The surface this antibody covers on a PRC-barrel domain-containing protein from a Thermoplasmata archaeon is mostly β-strand, bordered by charged loops and a hydrophobic helical patch. The structures here are computed, and every verdict on binding comes from a prediction of the interface rather than an experiment.

Target: MPAFKMEDLRNKPVFDNNGVHVGEIILTQQDKKTKLVRIAQLQIDPNLKIKYPNINRSVISLDLNIVSVDPTTKKVSLVKTVEELSSFWK

Starting antibody Fv: VH: QVQLQQSGPELVKPGVSVKISCKASGYTFTDYDIYWVKQRPGQGLEWIGWIIFDNGKTKYNEKFKGKATLTADTSSSTASMQLSSLTSEDSAVYFCARQGDEDDDYWGQGTSVTVSS VL: DIVLTQSPASLAVSLGQRATISCRASESVSFLTLIGLNWYQQKPGQPPKLLIYRGSELASGIPARFSGSGSRTDFTLTINPVEADDVATYYCQQYFSVPYTFGSGTKLEIK

Folding the sequences together gives this model.
């Protein structure tokens, strides 16, 4: 189970598994006891919709099981590509 | 104990603006967002938008862009919503609510706005 | 926008019986293991009160006779057994996608 704090994710740019910029995490919701993030909401980069026109949502929730944070650079990435995710973002 | 205290009822003429306040206490104001909800009499609930305090951004339901303006003042721990160019369609109860914990359930008591000709 | 349609619009249930309220979303409000759906209770003159979050998680202080189930587009709130204090309007609400949206509402009465 991934264990992120709000500061690990909120306001961070997000990249897919190929390094494509996907968007920015604009909101988080946490477990009130542990303060670990339960939901991260991604505002999708509008330019991504040009390349992937089937993406119709602008802000969506991420399942944290597909999110990784590099321990050194703090870069937030998805373990999947936009191609793999785009049908869920219609 | 977390509390959101809203300003009192407003009776206003069409065409003017009104500002509703939502004063927060019992938590660190800048750790949580505030969102707003409209409820017309006998009708359901409509989400208006958030103010995302930690980066100053707002996110609006497109339906309310141009109608609602959300602001926050950290020195008074107060979020505010201004409603502009009021019509009878704006007559409603307006709620503020805290967001940040997934099970958050802290709401203001509601502010009634009545637009009368 | 994701439209949430509740059924029935109103129901009357005898004390001690089961009430079942349905919420259907026009688009999925689930992604992998995530379910972004709440259930609220609202009594006249009060703000909404959270009952269920994440589709099935019981909110703090809510009795276990409330339960939620479902995924993707089809969700159910169950109240069993119904008590007199349950007279209210019930709303589903999705927080999966912006804009957040609320269901059409279901009014519960005791018959």
């Amino acid at each position: 189970m991934p264990a992120f704090k709000m500061e690990d994710l909120r306001n961070k740019p997000v990249f897919d598994n190929n390094g494509v910029h996907v968007g920015e995490i604009i909101l988080t919701q946490q477990d009130k006891k542990t303060k670990l993030v339960r939901i991260a909401q991604l505002q999708i980069d509008p330019n991504l919709k040009i390349k992937y026109p089937n993406i119709n949502r602008s802000v969506i929730s991420l399942d944290l099981n597909i999110v990784s944070v590099d321990p050194t650079t703090k870069k937030v990435s998805l373990v999947k590509t936009v191609e793999e995710l785009s049908s869920f973002w219609k | 104990q977390v509390q959101l205290q809203q300003s009192g009822p407003e009776l206003v003429k069409p065409g003017v603006s009104v500002k509703i306040s939502c004063k927060a206490s019992g938590y660190t104001f800048t750790d949580y967002d505030i969102y707003w909800v409209k409820q017309r009499p006998g009708q359901g609930l409509e989400w208006i938008g958030w103010i995302i305090f930690d980066n100053g951004k707002t996110k609006y339901n497109e339906k309310f862009k141009g109608k609602a303006t959300l602001t926050a003042d950290t020195s008074s721990s107060t979020a505010s919503m201004q409603l502009s160019s009021l019509t009878s369609e704006d007559s409603a109860v307006y709620f503020c609510a805290r967001q940040g914990d997934e099970d958050d359930d802290y709401w203001g008591q509601g502010t009634s706005v009545t637009v009368s000709s | 926008d994701i439209v949430l349609t509740q059924s029935p619009a109103s129901l009357a249930v005898s004390l001690g019986q089961r009430a079942t309220i349905s919420c259907r979303a026009s688009e999925s409000v689930s992604f992998l293991t995530l379910i972004g759906l709440n259930w609220y209770q609202q009594k006249p003159g009060q703000p909404p009160k959270l009952l269920i979050y994440r589709g099935s998680e019981l909110a703090s202080g809510i009795p276990a006779r409330f339960s939620g189930s479902g995924s993707r587009t089809d969700f159910t709130l169950t109240i069993n057994p119904v008590e007199a204090d349950d007279v209210a309007t019930y709303y589903c609400q999705q927080y999966f996608s912006v804009p957040y949206t609320f269901g059409s509402g279901t009014k519960l009465e005791i018959k």

Numbering runs sequentially along each chain. Antibody residues carry VH or VL, and unprefixed residues belong to the target. Each mutant is built on, and compared with, the best design so far: the template.

## VH G100S, VL T33S

VH G100 forms a backbone hydrogen bond with Q30, while VL T33 hydrogen-bonds to D63 and N65. Tighter or looser binding after both become serine?

Far looser, the prediction says. VH S100 loses the Q30 bond, as does nearby VH E102, and VL S33 keeps D63 but drops N65. Either mutation could be responsible.

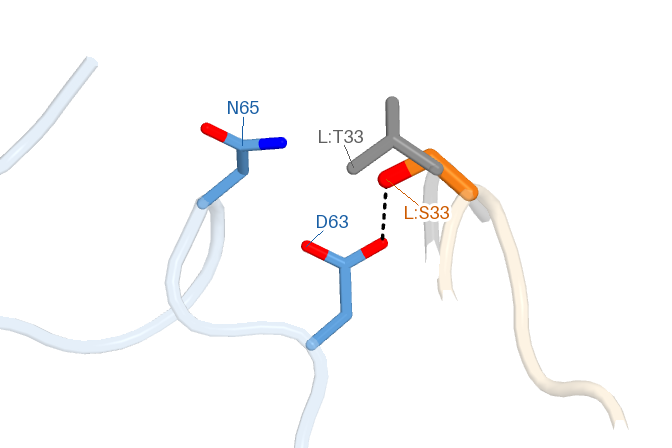
VL T33S beside D63 and N65, with the old side chain gray, the new one orange and target residues blue. Throughout, dashed lines are the polar contacts of just the one model drawn; only those that persist from model to model count as bonds in the text.

## VH N55K, VL L34Y

VH N55 hydrogen-bonds to N11. VL L34 rests against I39 and S61, its backbone bonding to D63. Does this pair of mutations sacrifice binding strength?

Yes, predicted strength falls sharply. The mutant has no reliable modelled placement, so contacts cannot tell us why.

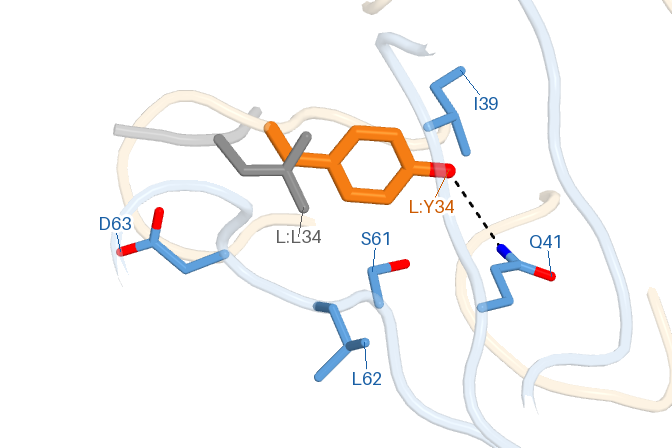
VL L34Y with I39, S61 and D63.

## VL L34R, VL R54L

VL L34 lies against I39 and S61, while VL R54, in CDR-L2, presses against another positive residue, R38. Quick sanity check on this swap: gain, loss, or wash?

A predicted gain, making this the template. The antibody shifts, VL R34 meets L62 and D63, and VL L54 has no consistent partner. Relief of repulsion with R38 is plausible, though neither mutation is tested alone.

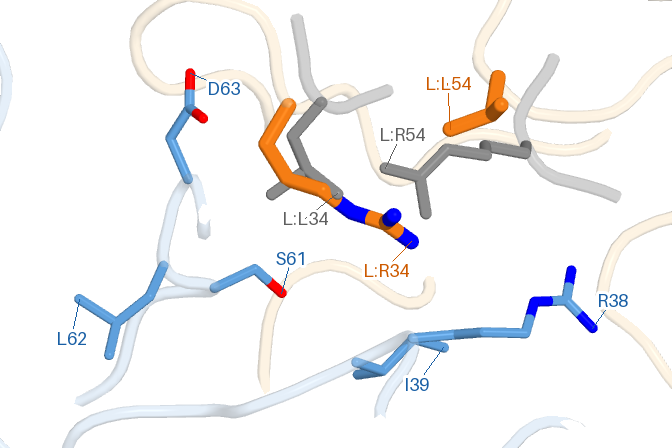
VL L34R and VL R54L with R38, L62 and D63.

## VH Q99H, VL S28E, VL F96L

VH Q99 touches Q29, and the VL S28 backbone bonds to R57. VL F96 lies against I60 and S61, with backbone bonds to Q41 and S61. Does this mutant bind more tightly than the template?

No, predicted binding is much weaker. No dependable complex emerges, leaving the cause open.

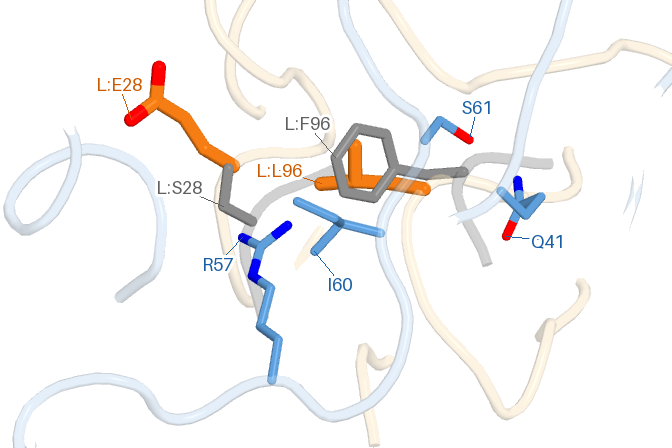
VL F96L and VL S28E with R57, I60 and S61.

## VL R34L, VL Y95F

VL R34 contacts L62 and D63. VL Y95, in CDR-L3, leans on I39 and bonds to Q41 through its backbone. Does binding survive these mutations intact?

Yes, and it is predicted to improve, so both carry forward. The antibody shifts again: VL L34 regains its backbone bond to D63, while VL F95 keeps I39 and moves its backbone bond to S61. Arginine at VL 34 looks unnecessary for the earlier gain.

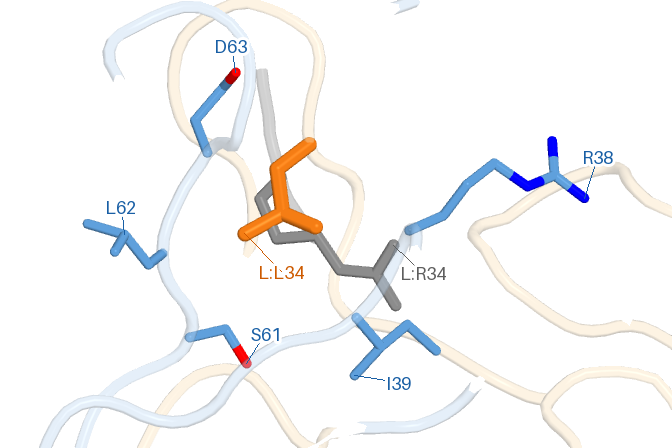
VL R34L with S61, L62 and D63.

## VH D104E, VL L32F

VH D104 forms a salt bridge with K32, and VL L32, in CDR-L1, touches D63. Does this mutant bind less or more avidly than the template?

About equally, as modelled, so the template stays. VH E104 keeps the bridge, and VL F32 also reaches I66, K80, L85 and F88. Losses elsewhere, including VH E102 against I39, may offset that extra packing.

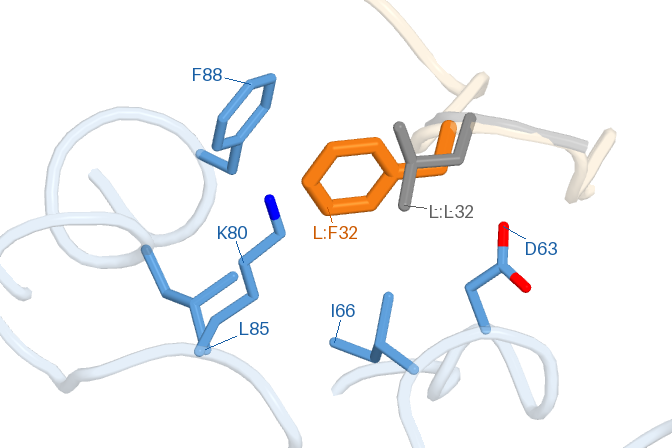
VL L32F with I66, K80, L85 and F88.

## VH D104G, VL L34E, VL S60D

VH D104 and VL S60 both hold K32, while VL L34 sits against S61 and D63. Tighter or looser after these mutations?

Much looser in the prediction, with no trustworthy structure to inspect. Removing a salt bridge and placing an acid beside D63 are both plausible costs.

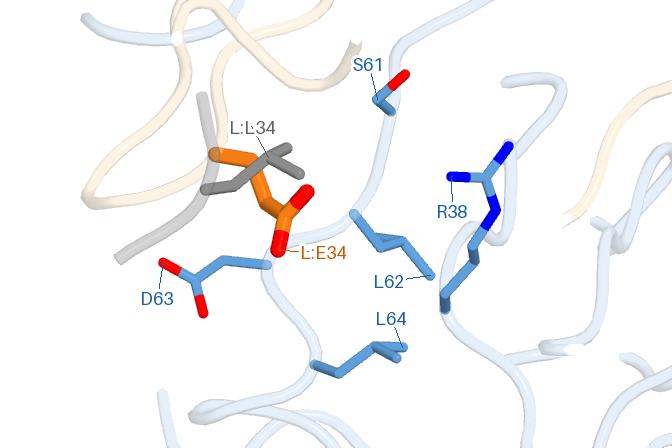
VL L34E with S61, L62 and D63.

## VH Q99E, VL L32F

VH Q99, in CDR-H3, rests on L27 and Q29, and VL L32 touches D63. Does this combination sacrifice binding strength?

Yes, the computed loss is large. VL F32 reaches the helical patch as before, but VH E99 only grazes its partners. Since VL L32F was tolerated earlier, suspicion falls on the new charge beside hydrophobic L27.

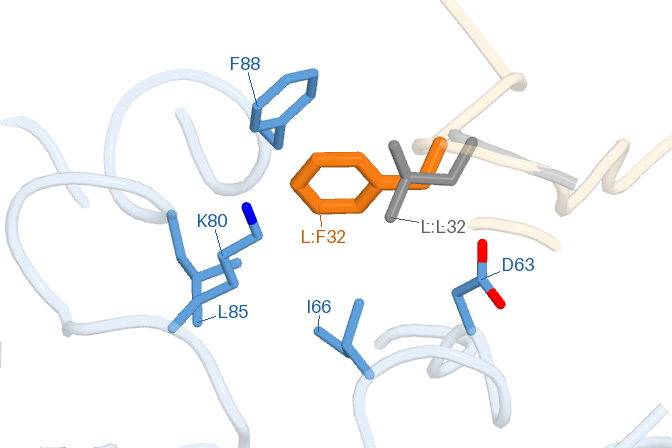
VL L32F with D63, I66, L85 and F88.

## VH K59N, VL F31E, VL S97D

VH K59 contacts I26, Q43 and V59. VL F31 lies against D63, L85 and F88, and VL S97 hydrogen-bonds to R57. Gain, loss, or wash?

A predicted wash, leaving the template unchanged. The antibody repositions, and VL E31 bonds with R57 and the S61 backbone, while VH N59 and VL D97 make only glancing contact. New polar bonds may compensate for lost packing.

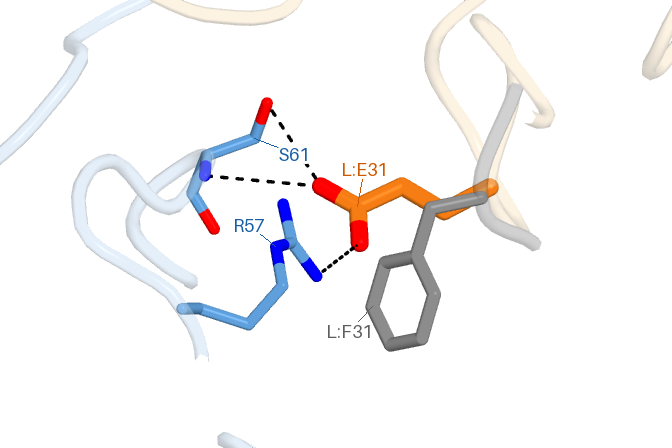
VL F31E with R57 and S61, the old binder overlaid on the new pose.

## VH G100S, VL L32N, VL S97A

VH G100 pairs with the Q30 backbone, VL L32 touches D63, and VL S97 bonds to R57. Does this mutant bind more tightly than the template?

No, modelled binding is weaker. VL N32 gains a hydrogen bond to D63, and VL A97 loses the one to R57. Once again VH S100 and VH E102 both lack their Q30 bonds, suggesting that a side chain at VH 100 disturbs the backbone pairing.

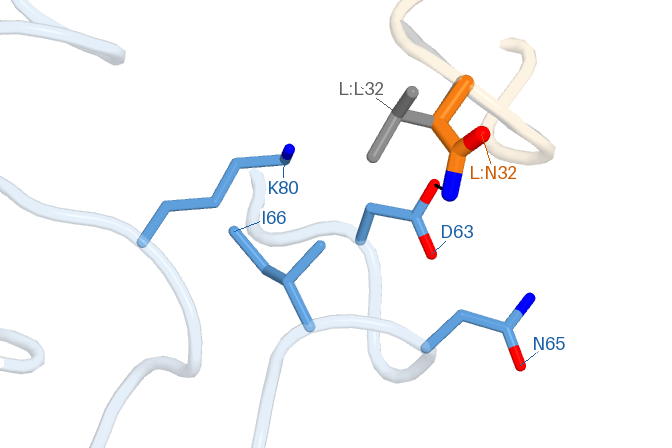
VL L32N with D63, N65 and I66.

## VH K59R, VH D103L

VH K59 touches I26 and V59 and bonds to Q43. VH D103 bonds to the K32 backbone, close to negatively charged D31. Does binding survive these changes intact?

No, it is predicted to weaken greatly. The antibody finds no convincing position, so neither mutation can be singled out.

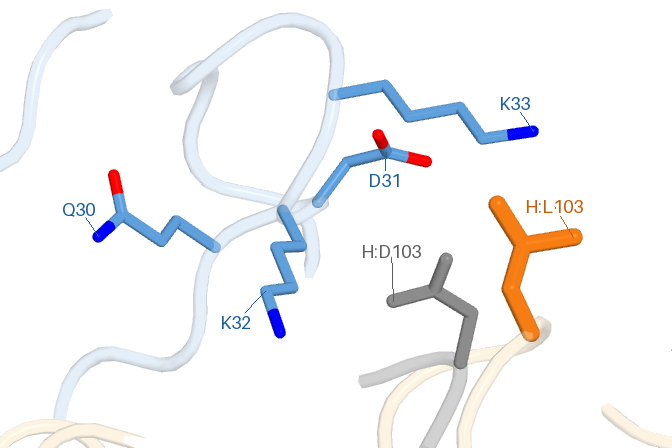
VH D103L with D31 and K32.

## VH D54N, VH D101L

VH D54, in CDR-H2, forms a salt bridge with R10 and a hydrogen bond with N11, while VH D101 touches K32. Does this mutant bind less or more avidly?

Far less avidly, by prediction. VH N54 still touches R10 but loses both bonds. VH L101 settles against R38 and I39, and VH G100 releases Q30. Lost charge pairing and a displaced CDR-H3 may both contribute.

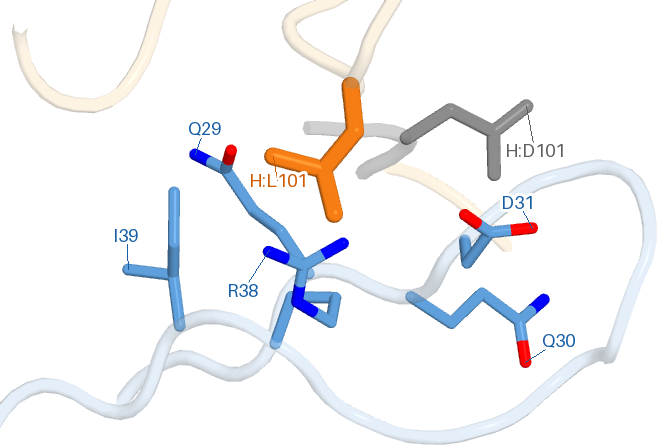
VH D101L with Q30, R38 and I39, the old binder overlaid on the new pose.

## VL S30T, VL F31M, VL L32F

In CDR-L1, VL S30 has no regular partner, VL F31 contacts D63, L85 and F88, and VL L32 touches D63. Tighter or looser after changing all three?

Tighter, as computed, and this becomes the template. VL T30 brushes F88, VL M31 meets D63, F88 and W89, and VL F32 adds I66, K80, L85 and F88. A flexible methionine beside an aromatic ring may fit the hydrophobic patch better, though the credit belongs to the set.

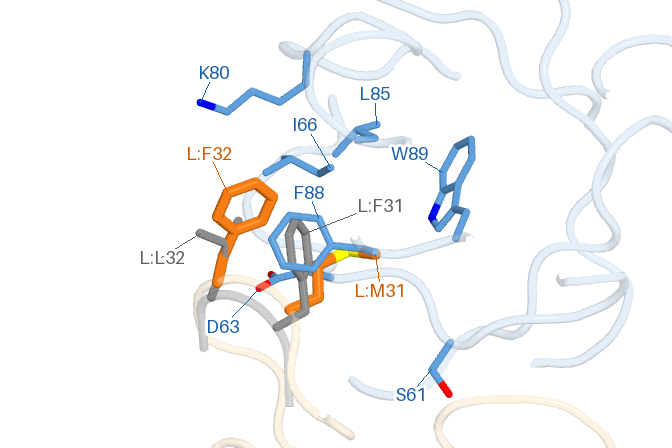
VL F31M and VL L32F with I66, L85, F88 and W89.

## VH D101E, VH D103E

VH D101 touches K32, and VH D103 bonds to that lysine's backbone. Does lengthening both acids sacrifice binding strength?

No, predicted strength is about the same, and the template stays. Both glutamates keep those contacts, and VH E103 remains near D31. This stretch seems to have room for longer acids.

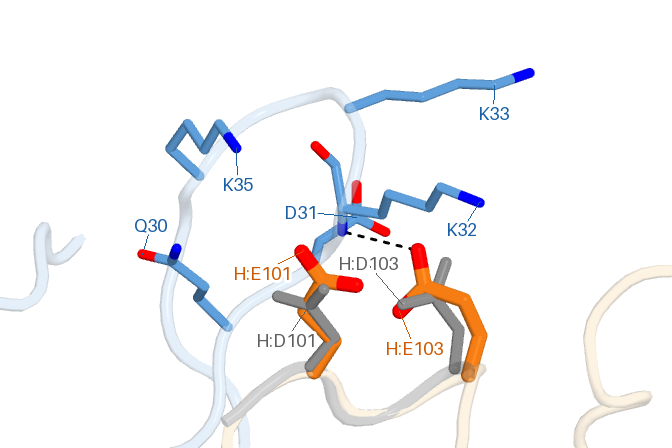
VH D101E and VH D103E with D31 and K32.

## VL L34K, VL E57D

VL L34 sits against S61 and D63, and VL E57 forms a salt bridge with R38. Is this pair a gain, a loss, or a wash?

A large predicted loss. VL K34 keeps D63 but loses S61, and VL D57 lets go of R38, perhaps because aspartate is too short. Arginine at VL 34 appeared in an improved mutant, so positive charge there is an unlikely explanation by itself.

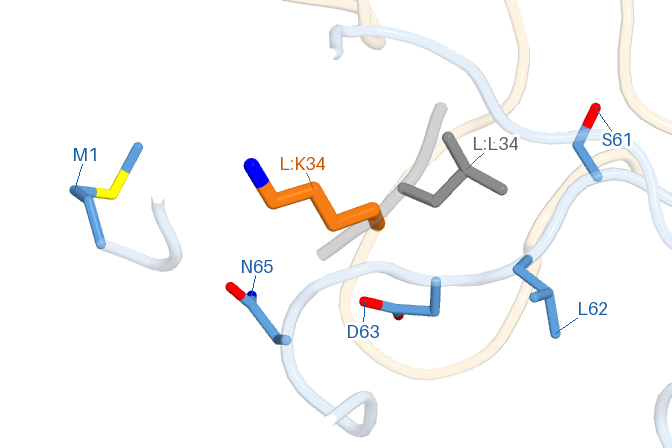
VL L34K with S61 and D63.

## VH D104E, VL L34D, VL Y53F

VH D104 pairs with K32, VL L34 contacts S61 and D63, and framework residue VL Y53 hydrogen-bonds to R38. Does this mutant bind more tightly than the template?

No, expected binding is far weaker, and the complex cannot be modelled reliably. VH D104E was tolerated before, so the likelier costs are an acid beside D63 and the missing tyrosine hydroxyl.

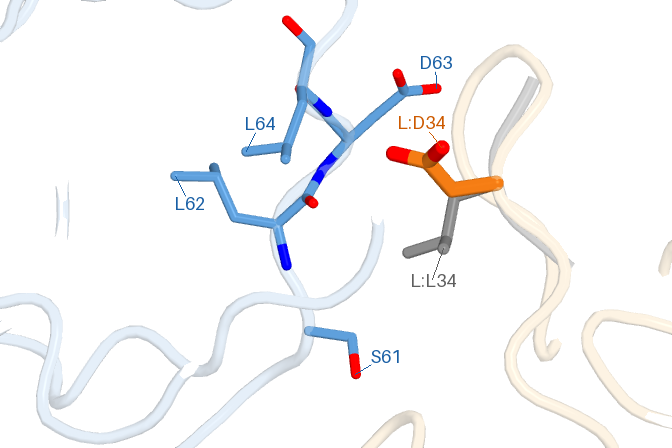
VL L34D with S61 and D63, the mutant overlaid on the template's pose.

## VH G100H, VL Y100P

VH G100 bonds to the Q30 backbone, and VL Y100, in CDR-L3, hydrogen-bonds to Q41. Does binding survive these substitutions intact?

No, it weakens sharply in the prediction. Both bonds disappear: VH H100 merely skims Q29, and VL P100 makes no lasting contact. Histidine may crowd CDR-H3, while proline has no hydroxyl to offer Q41.

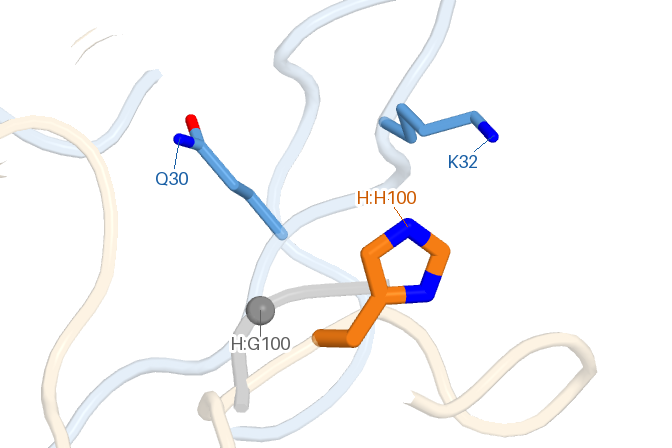
VH G100H with Q30 and K32, the old binder overlaid on the new pose.

## What the target wants

The best design carries VL S30T, VL F31M, VL L32F, VL R54L and VL Y95F, and is predicted to bind far better than the start.

Its sequence: VH: QVQLQQSGPELVKPGVSVKISCKASGYTFTDYDIYWVKQRPGQGLEWIGWIIFDNGKTKYNEKFKGKATLTADTSSSTASMQLSSLTSEDSAVYFCARQGDEDDDYWGQGTSVTVSS VL: DIVLTQSPASLAVSLGQRATISCRASESVTMFTLIGLNWYQQKPGQPPKLLIYLGSELASGIPARFSGSGSRTDFTLTINPVEADDVATYYCQQFFSVPYTFGSGTKLEIK

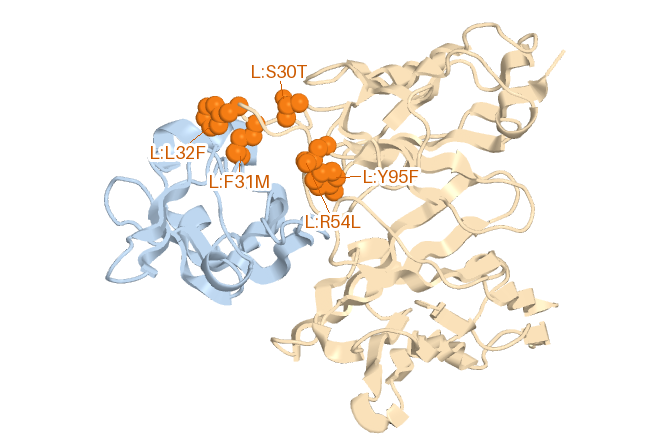
The final complex, with the target pale blue, the binder pale orange and side chains that differ from the start as orange spheres.

Because mutations always come in groups here, lessons about single positions are inferences. The predictions favor hydrophobic coverage of I66, L85, F88 and W89, best supplied by VL M31 and VL F32 together. They also favor leucine at VL 34 beside S61 and D63, and nonpolar VL L54 and VL F95, which both touch I39 in the final complex.

Backbone pairing appears to anchor the interface: VH G100 and VH E102 with Q30, VL F96 with S61, and VL V98 with V59. Around it, the favored designs meet positive target residues with acids: VH D33 and VH D54 at R10, VH D104 at K32, and VH E102 and VL E57 at R38. Glutamate seems an acceptable substitute for aspartate at VH 101, 103 and 104.

The predictions argue against replacing glycine at VH 100, putting an acid at VH 99 or VL 34, facing R38 with a positive charge, or removing the polar partners of R10 and R38.